Design review of a nanobody against a 2'-5' RNA ligase

The starting design was a 120-residue nanobody, modelled with all three CDRs and part of its framework against a 2'-5' RNA ligase from an Afipia species. All structures and changes in binding were computed, not measured.

Target: MAVFMRNSPLQLPLAFEHPLADDFVFFALLPPRESCPAIIELAKRCRADLGLRGAVFAPDRFHVSLHGFGPYSGLPGDVVAMARTAAASISAPVFDVVFDRAVSFWTKRPRRPFVLRAGGDVVALSAFHRTLGLALTRSGLSRVNSHFTPHMTLLYDRVLVPEHEIETMRWTVREFVLIHSLQGQTRYIELGRWPLQDC

Starting nanobody: QVQLQESGGGLVQPGGSLRLSCAASGSIFENYTMGWYRQTPGNQRELVATIDHIGYIRYADSLKGRFTISRENAENTVYLQMNSLKPEDTAIYYCKYAGVDLDGQIETYWGQGTQVTVSS

Backbone model:
Amino acid sequence: MAVFMRNSPLQLPLAFEHPLADDFVFFALLPPRESCPAIIELAKRCRADLGLRGAVFAPDRFHVSLHGFGPYSGLPGDVVAMARTAAASISAPVFDVVFDRAVSFWTKRPRRPFVLRAGGDVVALSAFHRTLGLALTRSGLSRVNSHFTPHMTLLYDRVLVPEHEIETMRWTVREFVLIHSLQGQTRYIELGRWPLQDC
Amino acid sequence: QVQLQESGGGLVQPGGSLRLSCAASGSIFENYTMGWYRQTPGNQRELVATIDHIGYIRYADSLKGRFTISRENAENTVYLQMNSLKPEDTAIYYCKYAGVDLDGQIETYWGQGTQVTVSS
């Protein structure tokens, strides 16, 4: 049984090896569909200018990660329920994501994330991350506020690129999502979506 | 890289107890889960118990009440207390560490395995 497969039809990649494939659940901000062409064009320009060879993410992979849970062997319904309860309790204003820097994050993997990040103004984004963390704690998910390094990955590459300025990428965050990711698959499954408030 | 050091296995009589431990070192992830799986010859590894970074615990249904997983009198160390052991618990017990990187990709590490033998 594969990724969509807790209650899904069988998948042929030896369906019964799924006890070793883990599930991750995380909250994220997704760029609006209207912003994705500009994000792709920026990524292609950076790739060409910096001599990078990694493939630019497909539009449906662009995201800014917030809080995550797992990984788990099998998606736990009670964790998902508590996460949904926390998300539903949030009343927070819309805000902008503003990315004006790009950098490679070092990891032990040989192909490292090349990401967008903010050089300055992350106050609203950090405040939302904290609001969500507090709501998660109240819903029964025992956690302390974790590190938050807001970023959006464009591609992976072996070349490490030092932080530098880019043409500003901006969009208004009007909603946030809960995503299910299965190890070994690139497609995300949406578990919930909640609006922010215009006022 | 995460390295896992397992200990605590051995030979025990039915009804006895053992305590397994697994210590993780190296580049520890902020989001991770540790636990044990066990394997008998010719079979797939099966879940025994896991505990994640926020303390969420899962057990295999057949093992509830006899096995207890706990984390942490020493950081990044998990323990499996196995009580009322039966011959069918004889297996190699593997520690598993699964961490999530900044992009949501899961990295899985396995210990070398610890033999537990329950003989009459």

Residues are numbered sequentially along each chain, with no antibody scheme. CDR1 reached the target's Pro71 and His147, and CDR2 lay along the stretch from Tyr72 to Val79. CDR3 covered the target's Phe24, Phe105, Thr153 and Tyr156 and formed salt bridges with Asp22 and Arg109, while the framework rested against the target's Leu20.

The first variant was Asp52→Ala/Tyr56→Val/Val100→His/Asp101→Gly. Asp52 had hydrogen-bonded to target Tyr72, and Tyr56 had covered Tyr72, Pro76 and Val79 while bonding to Asp78. Val100 had touched target Phe24 and Pro71, and Asp101 had paired with Arg109. The variant was expected to be a weaker binder. His100 kept the same neighbours, but Ala52 lost the hydrogen bond, Val56 reached only Val79, and Gly101 had no lasting contact. The lost polar interactions and smaller CDR2 footprint may both have contributed.

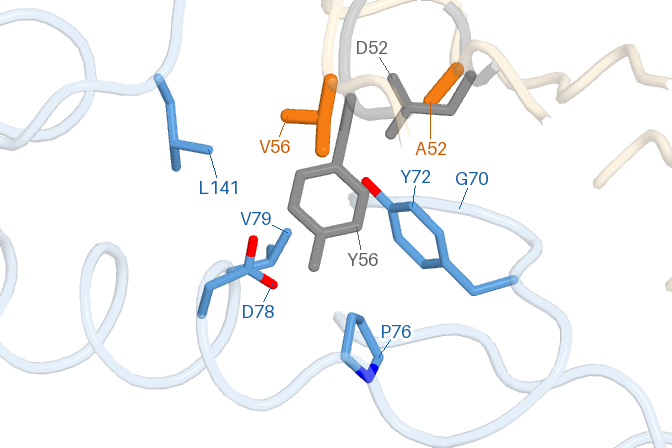
Tyr56→Val and Asp52→Ala near target Tyr72, Pro76, Asp78 and Val79, with old side chains gray, new ones orange and target residues blue. Only one of the repeated predictions is pictured each time, with dashes for its possible hydrogen bonds; only those that persist from model to model count as bonds in the text.

Arg58→Gln changed a CDR2 residue that hydrogen-bonded to the backbone of target Ser73 and Gly74. It was predicted to boost binding and became the running best. Gln58 kept those bonds and also lay against target Tyr72, while the nanobody's Ile106 gained a backbone bond to Arg109. The shorter, neutral amide probably fitted this loop more closely while still supplying hydrogen bonds.

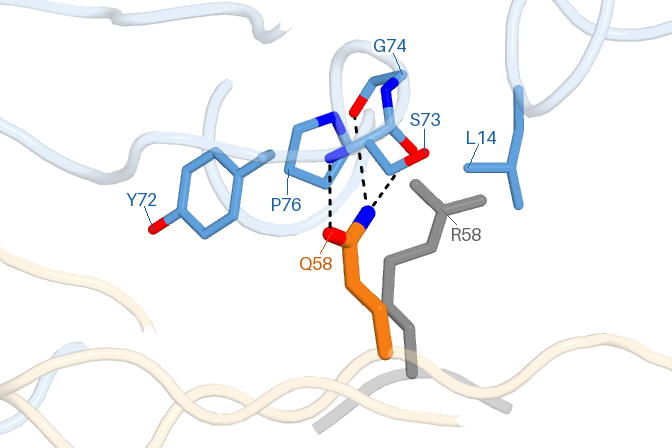
Arg58→Gln beside target Tyr72, Ser73 and Gly74.

Tyr32→Gly removed a CDR1 ring that only grazed target Gly70 and Pro71. Predicted affinity was about the same, and the change was not kept. Gly32 remained marginally near Gly70, and some contacts were traded elsewhere. The ring apparently contributed little.

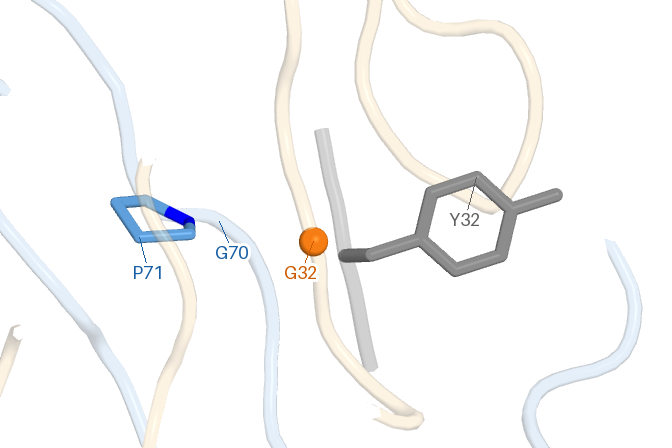
Tyr32→Gly near target Gly70 and Pro71.

Next came Thr33→Leu/Lys96→Arg/Asp103→Phe/Glu107→Phe. Thr33 had bonded to the backbone of target Pro71, Lys96 had paired with Asp22, Asp103 had hydrogen-bonded to Thr153 and Tyr156, and Glu107 had leaned on Lys108. The result was a predicted loss. The pose shifted, and although Arg96 kept the salt bridge, Leu33 lost its hydrogen bond. Phe103 moved toward target Phe105 and His151, and Phe107 met Arg109. Replacing hydrogen-bonding groups with hydrocarbon was a plausible cause, though no change was isolated.

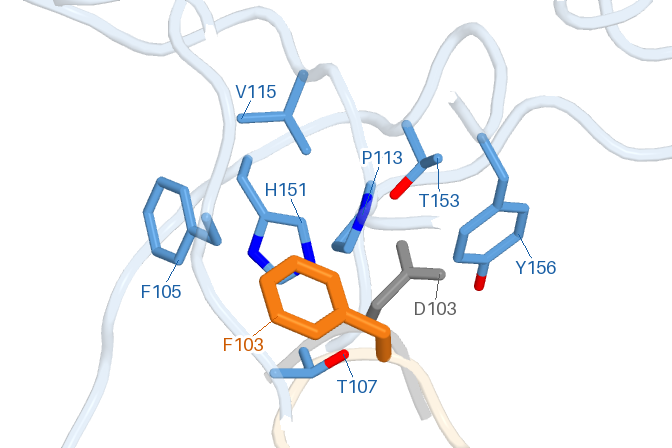
Asp103→Phe among target Phe105, Pro113, His151, Thr153 and Tyr156.

Glu107→Trp altered only the CDR3 residue resting on target Lys108. The score was essentially level, so the running best stood. Trp107 spread across target Thr107, Lys108 and Arg109, suggesting that this site had room for bulk but offered little net reward for it.

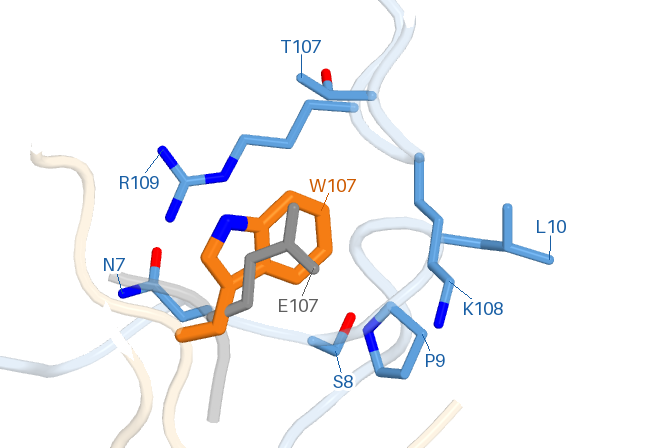
Glu107→Trp against target Thr107, Lys108 and Arg109.

In Val100→Tyr/Leu102→Tyr, the valine had sat against target Phe24 and Pro71, and the leucine against Phe105 and Thr149, with a backbone bond to His151. Predicted affinity was lower. Tyr100 extended to target Ser181, while Tyr102 touched Phe105, Pro113 and His151 without the backbone bond. The pose moved, perhaps because one or both rings were too large for the space.

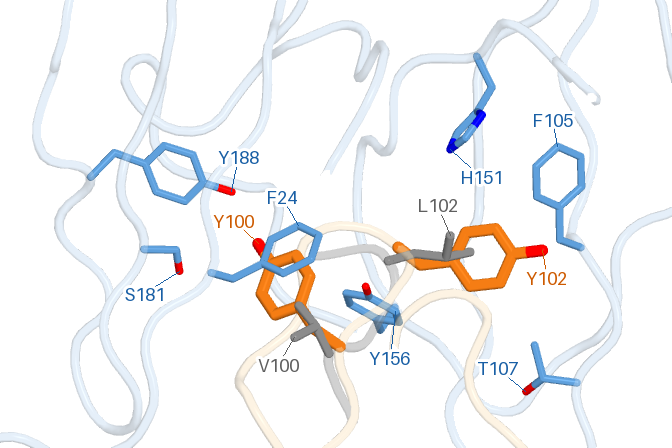
Leu102→Tyr and Val100→Tyr near target Phe24, Phe105 and His151, with the old binder laid onto the new pose.

Tyr56→Pro replaced the CDR2 ring that spanned target Tyr72, Pro76, Asp78 and Val79. This was predicted to diminish binding. Pro56 reached only Val79, and the nanobody's Ile54 lost contact with target Leu141. Proline probably covered too little of this mostly hydrophobic patch, and it may also have constrained the loop.

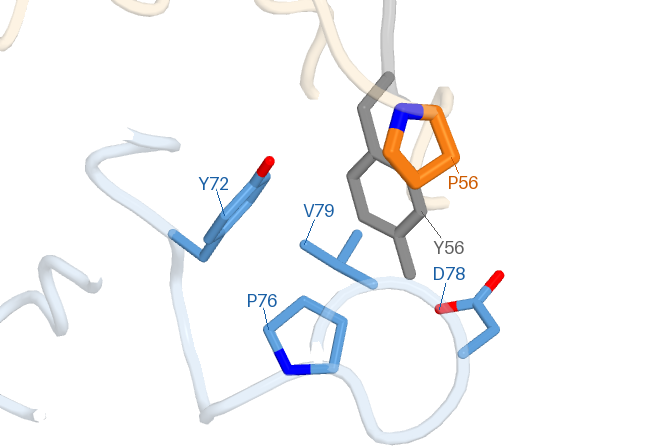
Tyr56→Pro beside target Tyr72, Pro76, Asp78 and Val79.

Tyr56→Arg/Asp103→Leu changed the same ring, together with the aspartate bonded to target Thr153 and Tyr156. The predicted loss was large. Arg56 formed a salt bridge with target Asp78 but left Tyr72 and Val79. Leu103 lay by target Phe105 and bonded to His151 through its backbone, abandoning Thr153 and Tyr156, and the pose shifted. The new charge pair apparently could not make up for a poorer match at both sites.

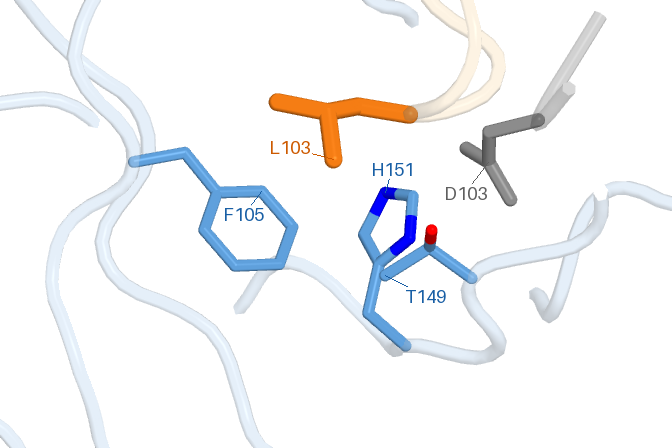
Asp103→Leu near target Phe105, Thr149 and His151, with the old binder laid onto the new pose.

Tyr56→Ile/Glu107→Asp again replaced the tyrosine over target Tyr72 and Val79, and shortened the glutamate beside Lys108. The pair was superior by the score and became the running best. Ile56 touched both Tyr72 and Val79, and Asp107 formed a salt bridge with target Arg109. The nanobody's Asp103 also gained a hydrogen bond to target His151. Unlike valine, proline and arginine, isoleucine preserved the Tyr72 contact, which may have mattered more than the bond to Asp78. Neither change could be credited alone.

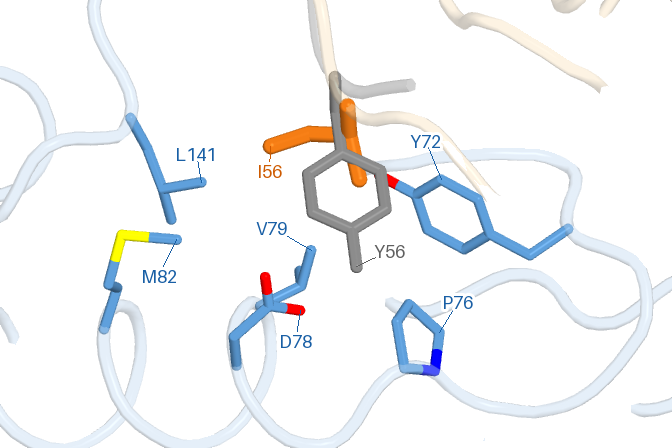
Tyr56→Ile among target Tyr72, Val79, Met82 and Leu141.

Gln58→His/Ile106→Ser followed. Gln58 had bonded to the backbone of target Ser73 and Gly74, and Ile106 had nestled against Asp22, Pro71 and Gln183. This variant was expected to be a much weaker binder. His58 stayed by target Tyr72 but bonded to Asp78 instead of the loop backbone, and Ser106 retained only a backbone bond to Arg109. Losing those loop bonds and the isoleucine's bulk probably loosened both CDR2 and CDR3.

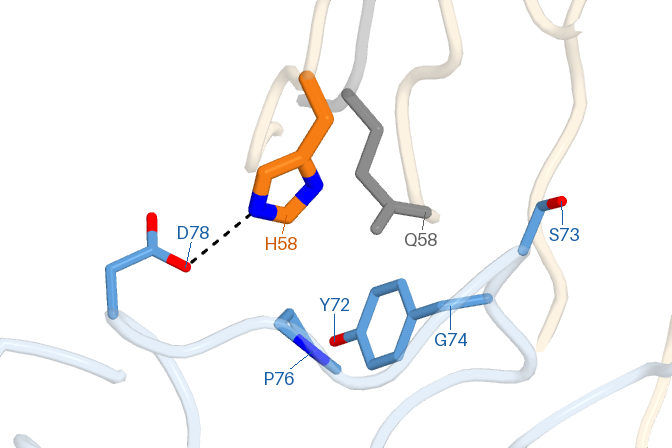
Gln58→His near target Tyr72, Ser73, Gly74 and Asp78.

Asn31→Thr/Asp101→Ala/Leu102→Met/Ile106→Val combined two peripheral positions with two well-engaged ones. Asn31 had brushed target Gly68 and Gly70, and Asp101 by now only skirted Thr107. Leu102 had touched target Phe105, and Ile106 had met Asp22, Pro71 and Gln183. Predicted affinity fell. Thr31 reached target Phe69, Ala101 stayed marginal, and Met102 and Val106 kept their predecessors' packing partners, so the new side chains explained little. Indirect effects may have mattered, as the nanobody's Asp103 lost its bonds to target His151 and Thr153, and Val100 left Pro71.

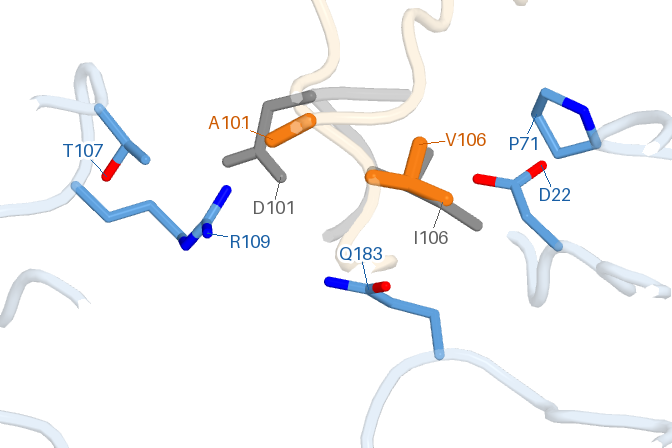
Ile106→Val and Asp101→Ala near target Asp22, Pro71, Arg109 and Gln183.

In Asn31→Leu/Tyr32→Asn/His53→Asp/Asp103→Glu, the first three residues had only light contact with the target, around Gly68, Pro71 and Arg143 respectively. Asp103 had hydrogen-bonded to target His151, Thr153 and Tyr156. The combination gave a predicted gain and was carried forward. Leu31 settled against target Gly68, Asn32 stayed peripheral, and Asp53 formed a salt bridge with Arg143. Glu103 kept the hydrogen bonds and also lay against Tyr156. The new charge pair, added packing and longer acid could each have helped.

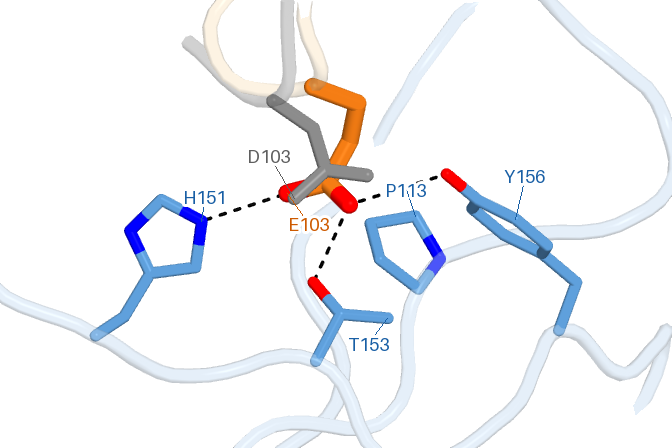
Asp103→Glu among target Pro113, His151, Thr153 and Tyr156.

Leu31→Thr/Asp53→Phe/Gln58→Phe/Asp101→Ala changed residues that had, in order, touched target Gly68, paired with Arg143, bonded to the Ser73 backbone and grazed Arg109. It was far inferior by the score. Thr31 made only faint contacts and Ala101 no steady ones. Phe53 and Phe58 rested on target Arg143 and Ser73 without the earlier polar interactions. The pose shifted, and the nanobody's Lys96 lost its salt bridge to target Asp22. The rings were probably poor substitutes at these polar sites, although the four effects could not be separated.

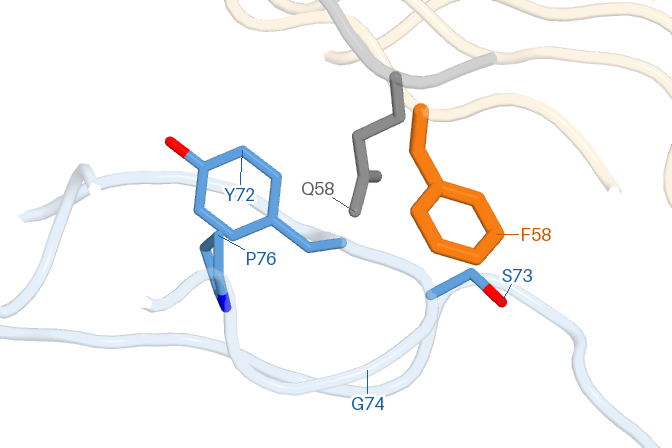
Gln58→Phe beside target Tyr72, Ser73 and Gly74.

Glu103→Leu/Gln105→Thr replaced the acid bonded to target His151, Thr153 and Tyr156, and a glutamine only loosely near Arg109 and Tyr156. Binding was predicted to diminish. Leu103 touched only target Pro113, and Thr105 stayed marginal. Since leucine's side chain cannot form hydrogen bonds, position 103 was the likelier cause.

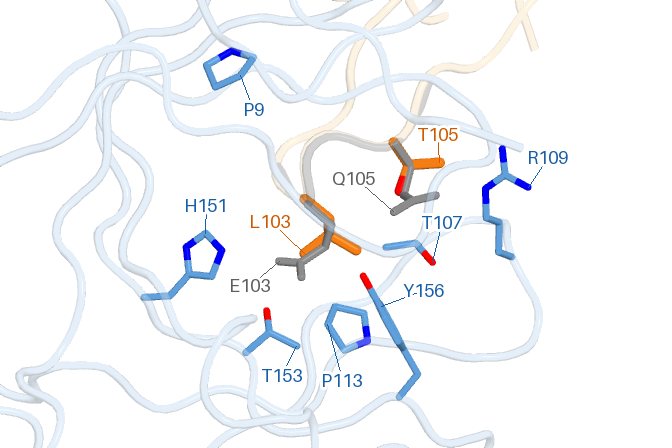
Glu103→Leu and Gln105→Thr near target Arg109, Pro113, His151, Thr153 and Tyr156.

Asp107→Glu lengthened the acid that now paired with both Lys108 and Arg109 of the target. Predicted binding hardly moved, and aspartate was retained. Glu107 kept those salt bridges, suggesting that the flexible basic side chains could accommodate either length.

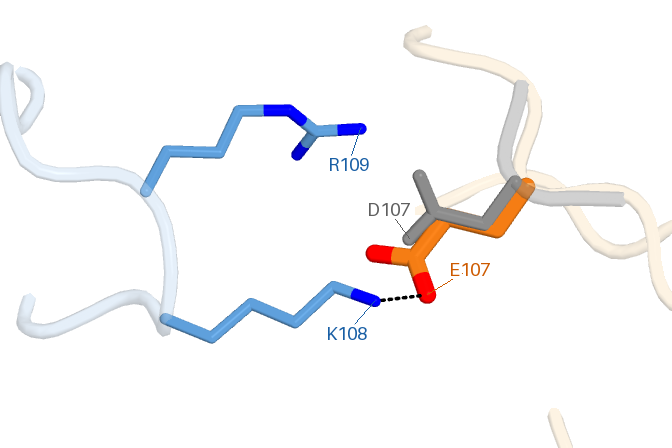
Asp107→Glu beside target Lys108 and Arg109.

The best design overall carried Asn31→Leu/Tyr32→Asn/His53→Asp/Tyr56→Ile/Arg58→Gln/Asp103→Glu/Glu107→Asp. It was expected to be a much stronger binder than the start, and its interface was modelled with confidence.

Final nanobody: QVQLQESGGGLVQPGGSLRLSCAASGSIFELNTMGWYRQTPGNQRELVATIDDIGIIQYADSLKGRFTISRENAENTVYLQMNSLKPEDTAIYYCKYAGVDLEGQIDTYWGQGTQVTVSS

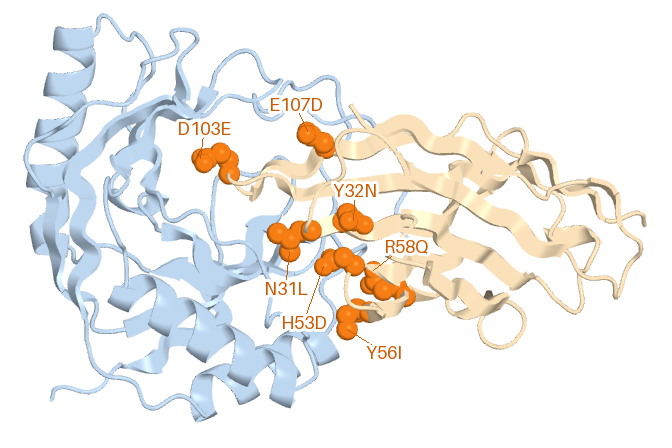
The whole final complex, with the target pale blue, the binder pale orange and side chains that differ from the start shown as orange spheres.

Against this target, the predictions favored an acid at nanobody position 103, bonded to target His151, Thr153 and Tyr156. Around it they favored aliphatic side chains: Val100 on target Phe24 and Pro71, Leu102 on Phe105, and Ile106 by Asp22, Pro71 and Gln183. In CDR2 they favored Gln58 along the target's Ser73 backbone, a hydrophobic residue at 56 reaching both Tyr72 and Val79, and Asp53 opposite Arg143. The nanobody's Thr33, Asp52 and Lys96 kept their polar links to target Pro71, Tyr72 and Asp22 in the best design. Position 107 accepted either acid or tryptophan, and position 32 needed no ring.

The predictions disfavored proline at 56, as well as variants with hydrophobic residues at 103, rings at 58, tyrosines at 100 and 102, or smaller side chains at 106. Apart from the proline, these came in combination with other changes, so their individual costs remained uncertain.